User: How can a nanobody grip a site where exposed hydrophobic side chains lie among charged ones, many of them acidic? The target is a head-tail joining protein from an unclassified Sphingobium.

Target sequence: MRPDEEAALADIRAAFSETVIYTGAGLASKPIPAVRMEDGAPAFQGAGSTLRKITFEIAQADLPSEPRKGDLLVSDGVECKVIDRTRRDDVAAWWLVVQA

Starting nanobody: QVQLQESGGGLVQAGGSLRLSCAASAALSDLEFIGWYRQAPGKERAAAAAALGDGGTLAADSVKGRFTISRDNAKNTVYLQMNSLKPEDTAVYYCAAKLDLRSGERYWGQGTQVTVSS

Modelled complex:
């Protein structure tokens, strides 16, 4: 990824990031930045379906190795388990679906 | 070139609600990012909430749980539903869009004033 592209993505991430405590991918209970993403508006996307999944975007640079199912992520004091992962090289990130 | 037009601002008492609209001149499916920034008096412009092209939504910590972004693709319009408004939410709210997340280019609307009285 080019440095100017990396800077543009970092600007968006900085605007919406929170700190999570991550265990896995070579980290032991380490605070790292993550962007919490929710699926679209509930009224138009089937509110009341099985939408307990929350997705976190974590920059590849913030993880020493690949995240795995079963890794732990604490957000706002709630411990979540990684249940799915998607590698997003186009934005130099991992998208991690978690379950509390 | 994307043109953005905000509407729905106004004066509201604390605890009240407002809904802002942002009409885009391009199809929302062509935008990788569209959302809302706000600038309070004497403060830097800061992000409030946004929608990503793949359907994900984002919210800043200060508005999480109170502001909800939604989209109407048929009208090329995004909405910001603002509930439980506080005096510190007083700001000019700007719609902003990006065609490409990896580009530095960002399009801005002209802004709409939201004033929350105590």
């Amino acid at each position: 990824m080019r440095p100017d592209e990396e800077a543009a993505l970092a600007d968006i991430r900085a605007a919406f990031s929170e700190t999570v405590i991550y265990t896995g991918a070579g980290l032991a209970s380490k605070p790292i930045p993550a962007v919490r993403m929710e699926d679209g508006a509930p009224a138009f996307q089937g509110a009341g379906s099985t939408l307990r999944k929350i997705t976190f975007e974590i920059a590849q640079a913030d993880l020493p190795s690949e995240p795995r199912k079963g890794d732990l992520l604490v957000s706002d004091g709630v411990e979540c388990k990684v249940i799915d992962r998607t590698r997003r090289d186009d934005v130099a990130a991992w998208w991690l679906v978690v379950q509390a | 070139q994307v043109q953005l037009q905000e509407s729905g601002g106004g004066l509201v008492q604390a605890g009240g609600s407002l809904r802002l609209s942002c009409a885009a001149s391009a199809a929302l499916s062509d935008l990788e990012f569209i959302g809302w920034y706000r600038q309070a008096p004497g403060k830097e412009r800061a992000a409030a909430a946004a929608a990503l092209g793949d359907g994900g939504t984002l919210a800043a910590d200060s508005v999480k749980g109170r502001f909800t972004i939604s989209r109407d693709n048929a009208k090329n319009t995004v909405y910001l539903q603002m509930n439980s408004l506080k005096p510190e939410d007083t700001a000019v709210y700007y719609c902003a869009a990006k065609l490409d997340l990896r580009s530095g280019e960002r399009y801005w609307g002209q802004g709409t004033q939201v004033t929350v009285s105590s």

Model: It has to cover the oily surface while leaving charges paired or in water. All structures and outcomes here are computed predictions, not laboratory measurements. Numbering runs sequentially along each chain, without an antibody scheme.

In the starting model, binder Phe33, Ala47, Ala50 and Leu58 gather around Phe16 on a target helix. CDR2 makes backbone hydrogen bonds to target Glu38 and Gly40, while CDR3 lies along the helix. This design is the current lead until another scores above it.

User: What happens with Leu101Ala in CDR3?

Model: It scores far below the current lead. Leucine only grazes target Ala8 and Leu9, yet with alanine no reliable binding pose emerges. Such light contacts hardly explain the loss; leucine may help shape the loop.

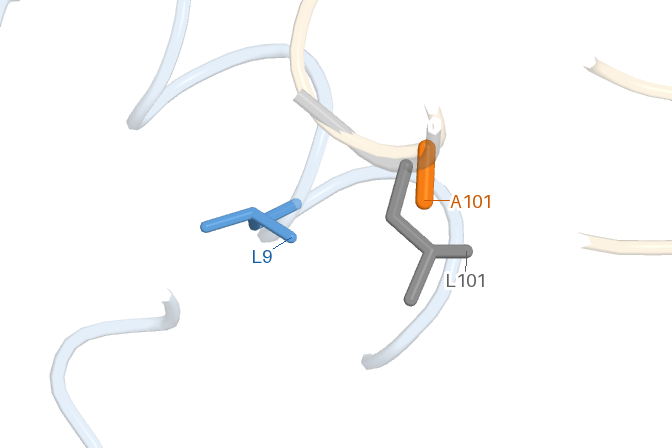
Leu101Ala laid onto the earlier design's pose near target Leu9, with the old side chain gray, the new one orange and target residues blue. The close-ups each come from a single predicted structure, whose polar contacts are dashed; the description keeps to bonds found in a majority of the models.

User: And Ala59Asn in CDR2?

Model: The design scores about level with the current lead, so alanine stays. Both side chains just brush target Phe16, and the amide finds no new partner.

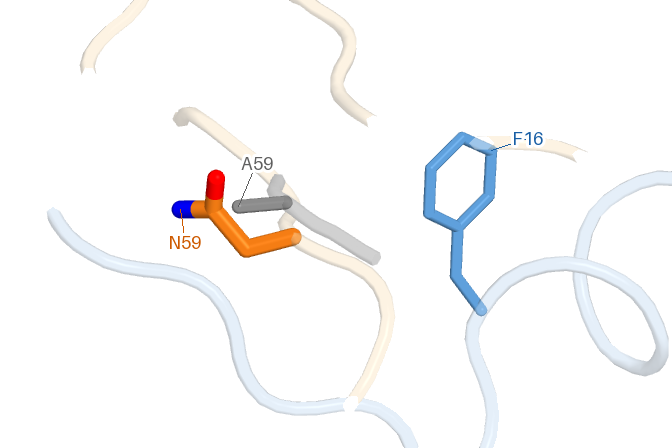
Ala59Asn beside target Phe16.

User: What about Leu52Tyr, also in CDR2?

Model: The result is roughly a tie, and leucine is kept. Leucine rests against target Met37. Tyrosine retains that contact, reaches target Trp95 and Glu57, and hydrogen bonds to the latter. Extra contacts alone evidently do not guarantee a gain.

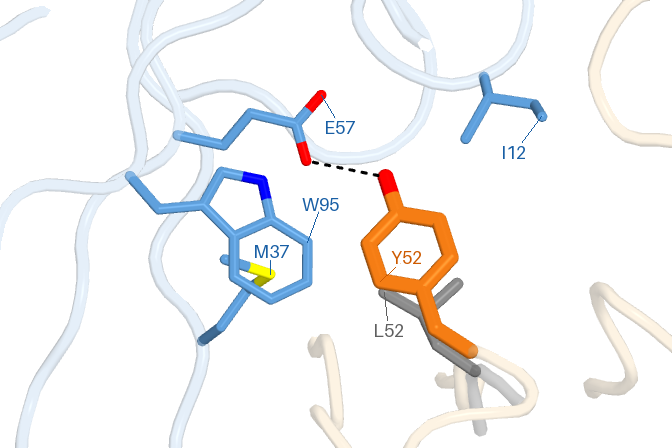
Leu52Tyr with target Ile12, Met37, Glu57 and Trp95.

User: How does Ala59Phe fare?

Model: It scores about the same as the current lead and is set aside. The ring skims target Glu38 as well as Phe16, but settles against neither. Position 59 appears peripheral, accepting small, polar and aromatic side chains alike.

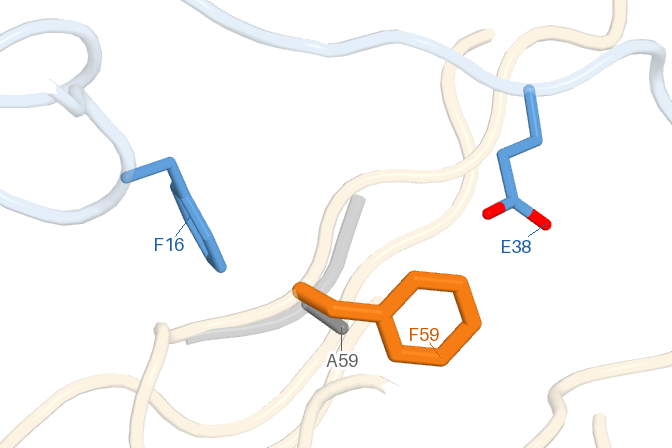
Ala59Phe near target Phe16 and Glu38.

User: What does Ala50Asp do in CDR2?

Model: This design falls far below the current lead. Alanine sits against target Phe16, whereas aspartate leaves no dependable pose. A carboxylate pressed against that ring would probably lose its water without gaining a partner.

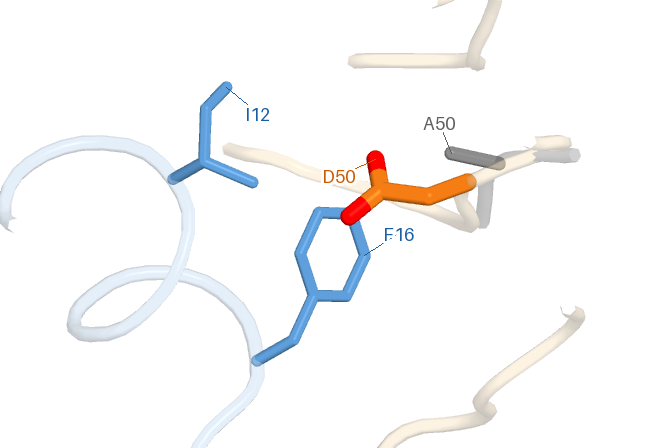
Ala50Asp laid onto the earlier design's pose, with target Ile12 and Phe16.

User: And Leu101Phe?

Model: It scores far below the current lead. Leucine's light touch on target Ala8 and Leu9 gives way to an uncertain pose. Since both smaller and larger side chains do badly, leucine's particular shape seems to matter.

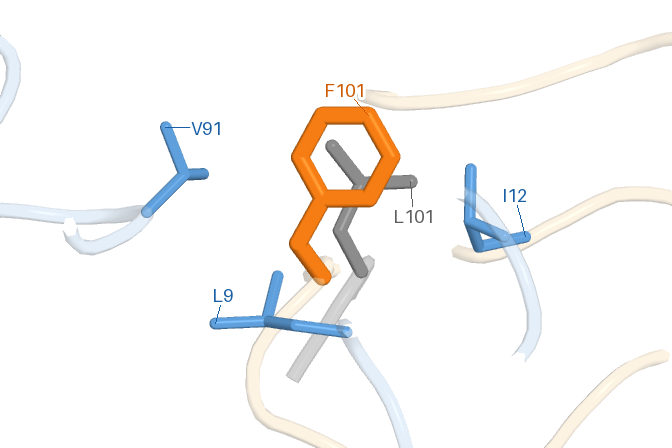
Leu101Phe with target Leu9, Ile12 and Val91.

User: What comes of Lys98Leu in CDR3?

Model: The design scores below the current lead. Lysine lightly meets target Ala8 and Ile12; leucine keeps only the touch on Ile12. Binder Arg102 also loses its packing against target Leu9, suggesting that the replacement disturbs the loop's placement.

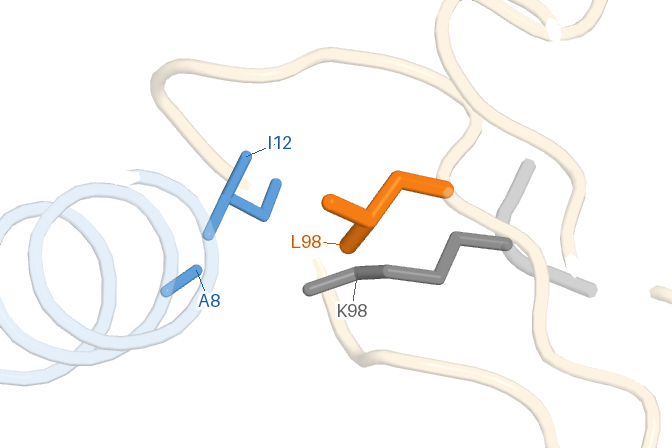
Lys98Leu beside target Ala8 and Ile12.

User: How about Gly56Arg in CDR2?

Model: It scores above the current lead and takes its place. Glycine merely grazes target Glu38, while arginine lies against target Met37 and Trp95. Having a side chain to cover these hydrophobic strand residues plausibly accounts for the gain.

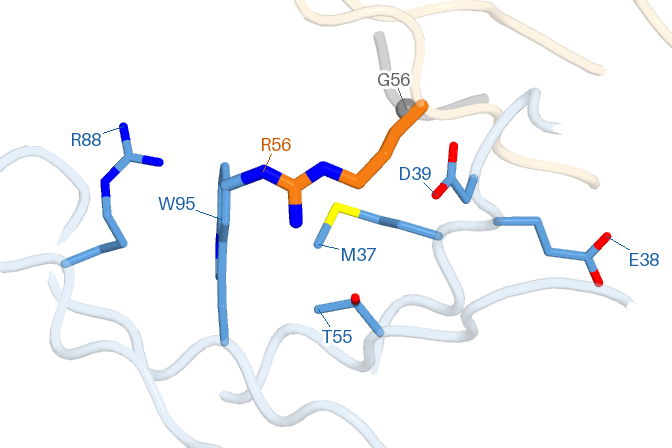
Gly56Arg with target residues including Met37, Glu38 and Trp95.

User: What does Ser103Asn do in CDR3?

Model: That puts the design below the current lead. Serine just reaches target Ala8, and asparagine adds a faint contact with target Glu5. These contacts do not explain the drop.

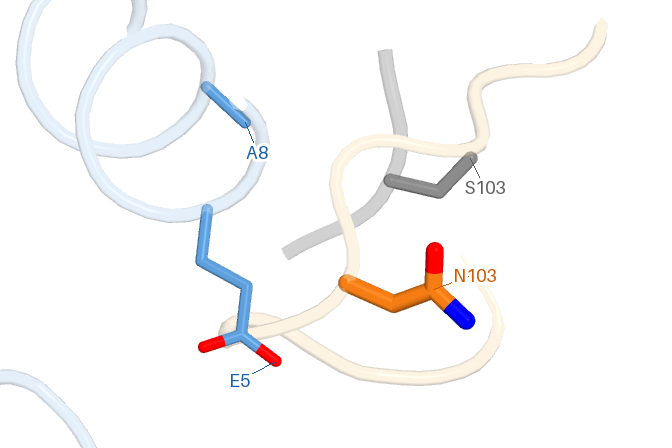
Ser103Asn near target Glu5 and Ala8.

User: And Lys98Glu?

Model: It lands far below the current lead. Lysine brushes target Ala8 and Ile12, but the glutamate design cannot be placed reliably. The acidic target helix may repel it. Neutral leucine also does worse than lysine, consistent with a preference for positive charge here.

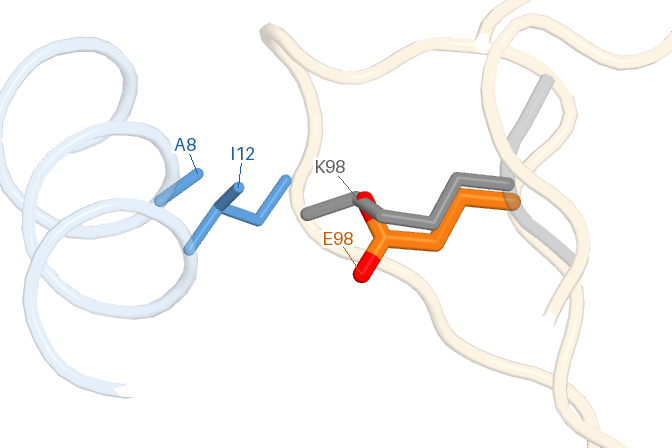
Lys98Glu with target Ala8 and Ile12.

User: What about Thr57Gly in CDR2?

Model: It scores on a par with the current lead, and threonine stays. The side chain's hydrogen bond to the backbone of target Glu38 disappears, but the bond between the two backbones survives. That is probably the more important link.

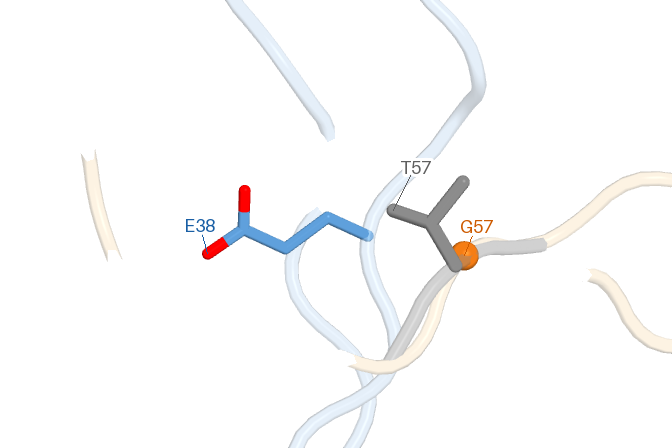
Thr57Gly beside target Glu38.

User: How does Leu52Ile compare?

Model: The two designs score about equally, so leucine remains. In the current lead it only skims target Met37, whereas isoleucine leans on target Trp95. Moving the branch point changes the hydrophobic partner without a clear benefit.

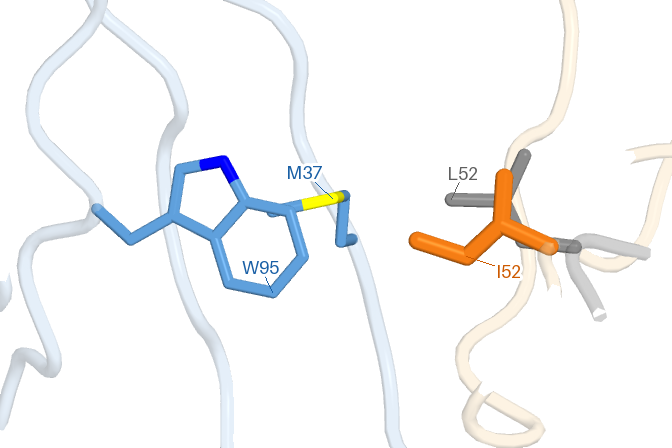
Leu52Ile with target Met37 and Trp95.

User: What happens with Arg56Gly and Lys98Ile together?

Model: The pair scores far below the current lead. Beforehand, arginine covers target Met37 and Trp95 and lysine grazes target Ala8 and Ile12; afterward there is no trustworthy pose. One replacement undoes an earlier gain and the other alters a sensitive position, but their shares of the loss cannot be separated.

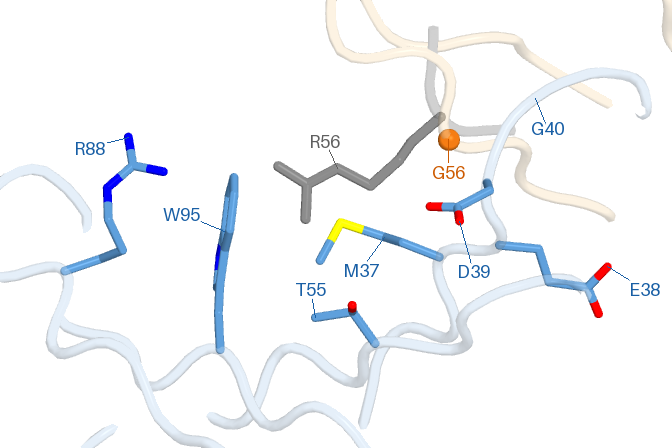
Arg56Gly with target residues including Met37, Glu38 and Trp95.

User: And Arg56Asn?

Model: This scores above the current lead, so Asn56 is carried forward. Asparagine keeps the packing on target Met37 but loses that on Trp95, so contacts alone do not explain the gain. Perhaps it offers coverage that glycine lacks, without arginine's flexibility or its positive charge near target Arg88.

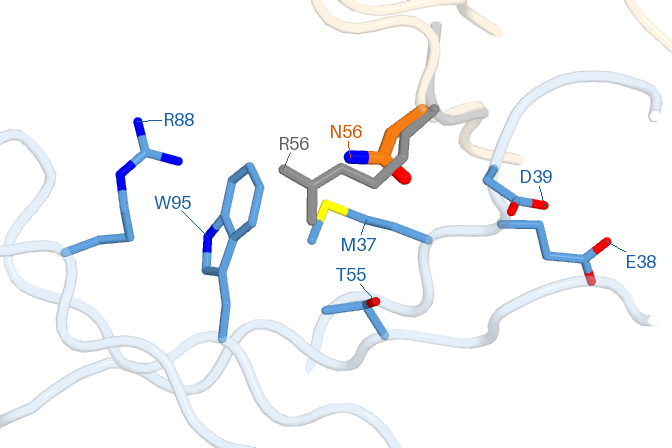
Arg56Asn with target residues including Met37, Arg88 and Trp95.

User: What does Leu58Met do in CDR2?

Model: The design comes out above the current lead and succeeds it. Methionine retains leucine's contacts with target Phe16 and Met37 and adds Val35. Its unbranched chain may fit better across this hydrophobic patch between helix and strand.

Elsewhere, binder Leu52 gains packing on target Trp95, binder Ala47 loses it on target Ala15, and binder Lys64 is no longer close to the like charge of target Arg36.

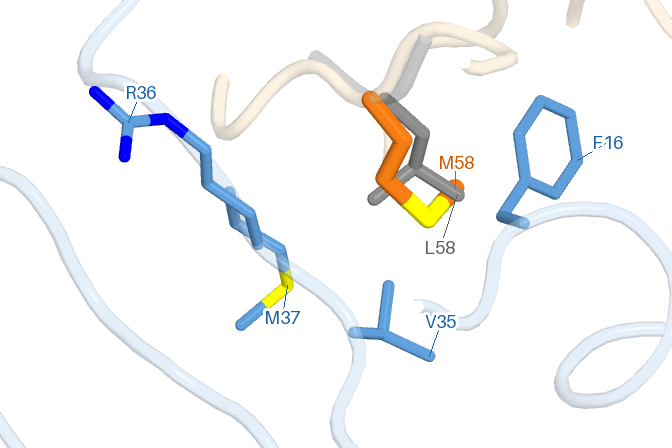
Leu58Met among target Phe16, Val35, Arg36 and Met37.

User: What about Asp54Thr in CDR2 with Gly104Arg in CDR3?

Model: Together they score above the current lead, and both are kept. Threonine rests on target Trp95 as aspartate does; the starting salt bridge from Asp54 to target Arg88 is already absent. Arginine keeps glycine's light touch on target Ala8 and adds one on Asp4. Binder Ala47 regains target Ala15, and binder Asn56 now reaches Trp95.

Both replacements make the binder more positive, which may suit this acidic site, but neither can be credited alone.

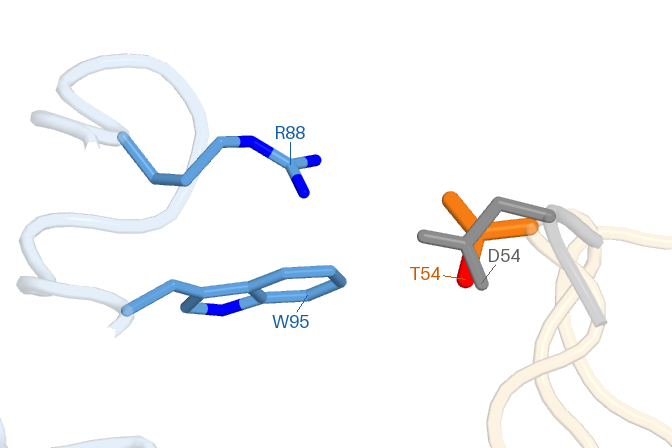
Asp54Thr near target Arg88 and Trp95.

User: How does Ser103Lys fare?

Model: It scores about even with the current lead, so serine stays. Either residue makes only glancing contact with target Ala8. Added positive charge therefore does not help everywhere, and size alone cannot explain the loss with asparagine here.

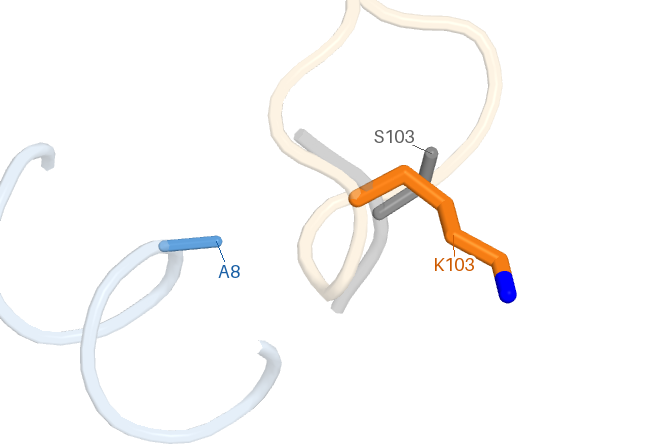
Ser103Lys beside target Ala8.

User: And Thr57Val?

Model: The design scores much like the current lead and is not adopted. Valine preserves the backbone hydrogen bond to target Glu38 and adds packing against Glu38 and Gly40. With glycine, threonine and valine all comparable, the backbone seems to do the work.

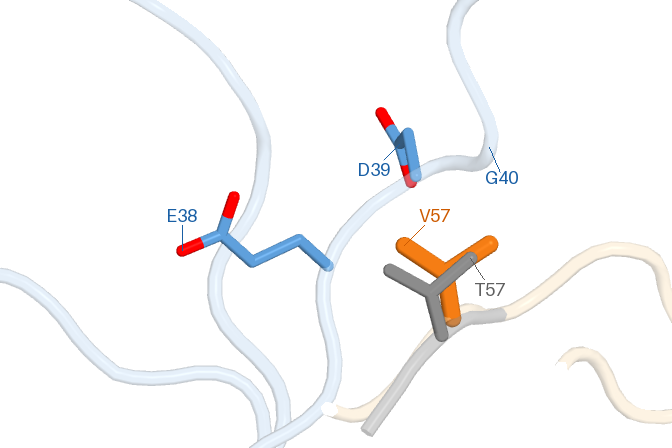
Thr57Val with target Glu38, Asp39 and Gly40.

User: Which design is best overall?

Model: The one carrying Asp54Thr, Gly56Asn, Leu58Met and Gly104Arg. It scores far above the starting nanobody, and its interface is predicted with confidence.

Final sequence: QVQLQESGGGLVQAGGSLRLSCAASAALSDLEFIGWYRQAPGKERAAAAAALGTGNTMAADSVKGRFTISRDNAKNTVYLQMNSLKPEDTAVYYCAAKLDLRSRERYWGQGTQVTVSS

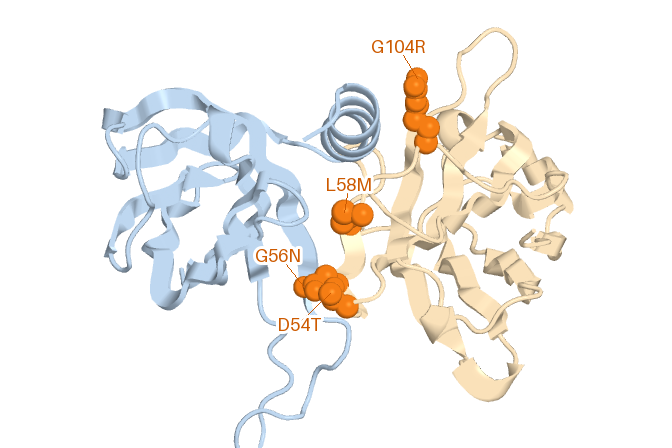
The whole final complex, with the target pale blue, the binder pale orange and side chains that differ from the start as orange spheres.

User: So what does this target want from a binder?

Model: The predictions favor nonpolar cover for target Phe16, supplied by binder Phe33, Ala47, Ala50 and Met58, with methionine extending to target Val35 and Met37. Binder Leu52, Thr54 and Asn56 meet target Trp95, and at position 56 a compact, neutral side chain does best among those tried. Binder Gly55 and Thr57 provide backbone hydrogen bonds to target Gly40 and Glu38, while binder Lys64 forms a salt bridge with target Glu18.

In CDR3, the predictions favor keeping Lys98 and Leu101, modest as their contacts look, with Arg102 lying against target Glu5 and Leu9. Binder positions 52, 57 and 59 tolerate the alternatives tried. The changes to avoid are an acid at 50, an acidic or aliphatic replacement at 98, alanine or phenylalanine at 101, and asparagine at 103.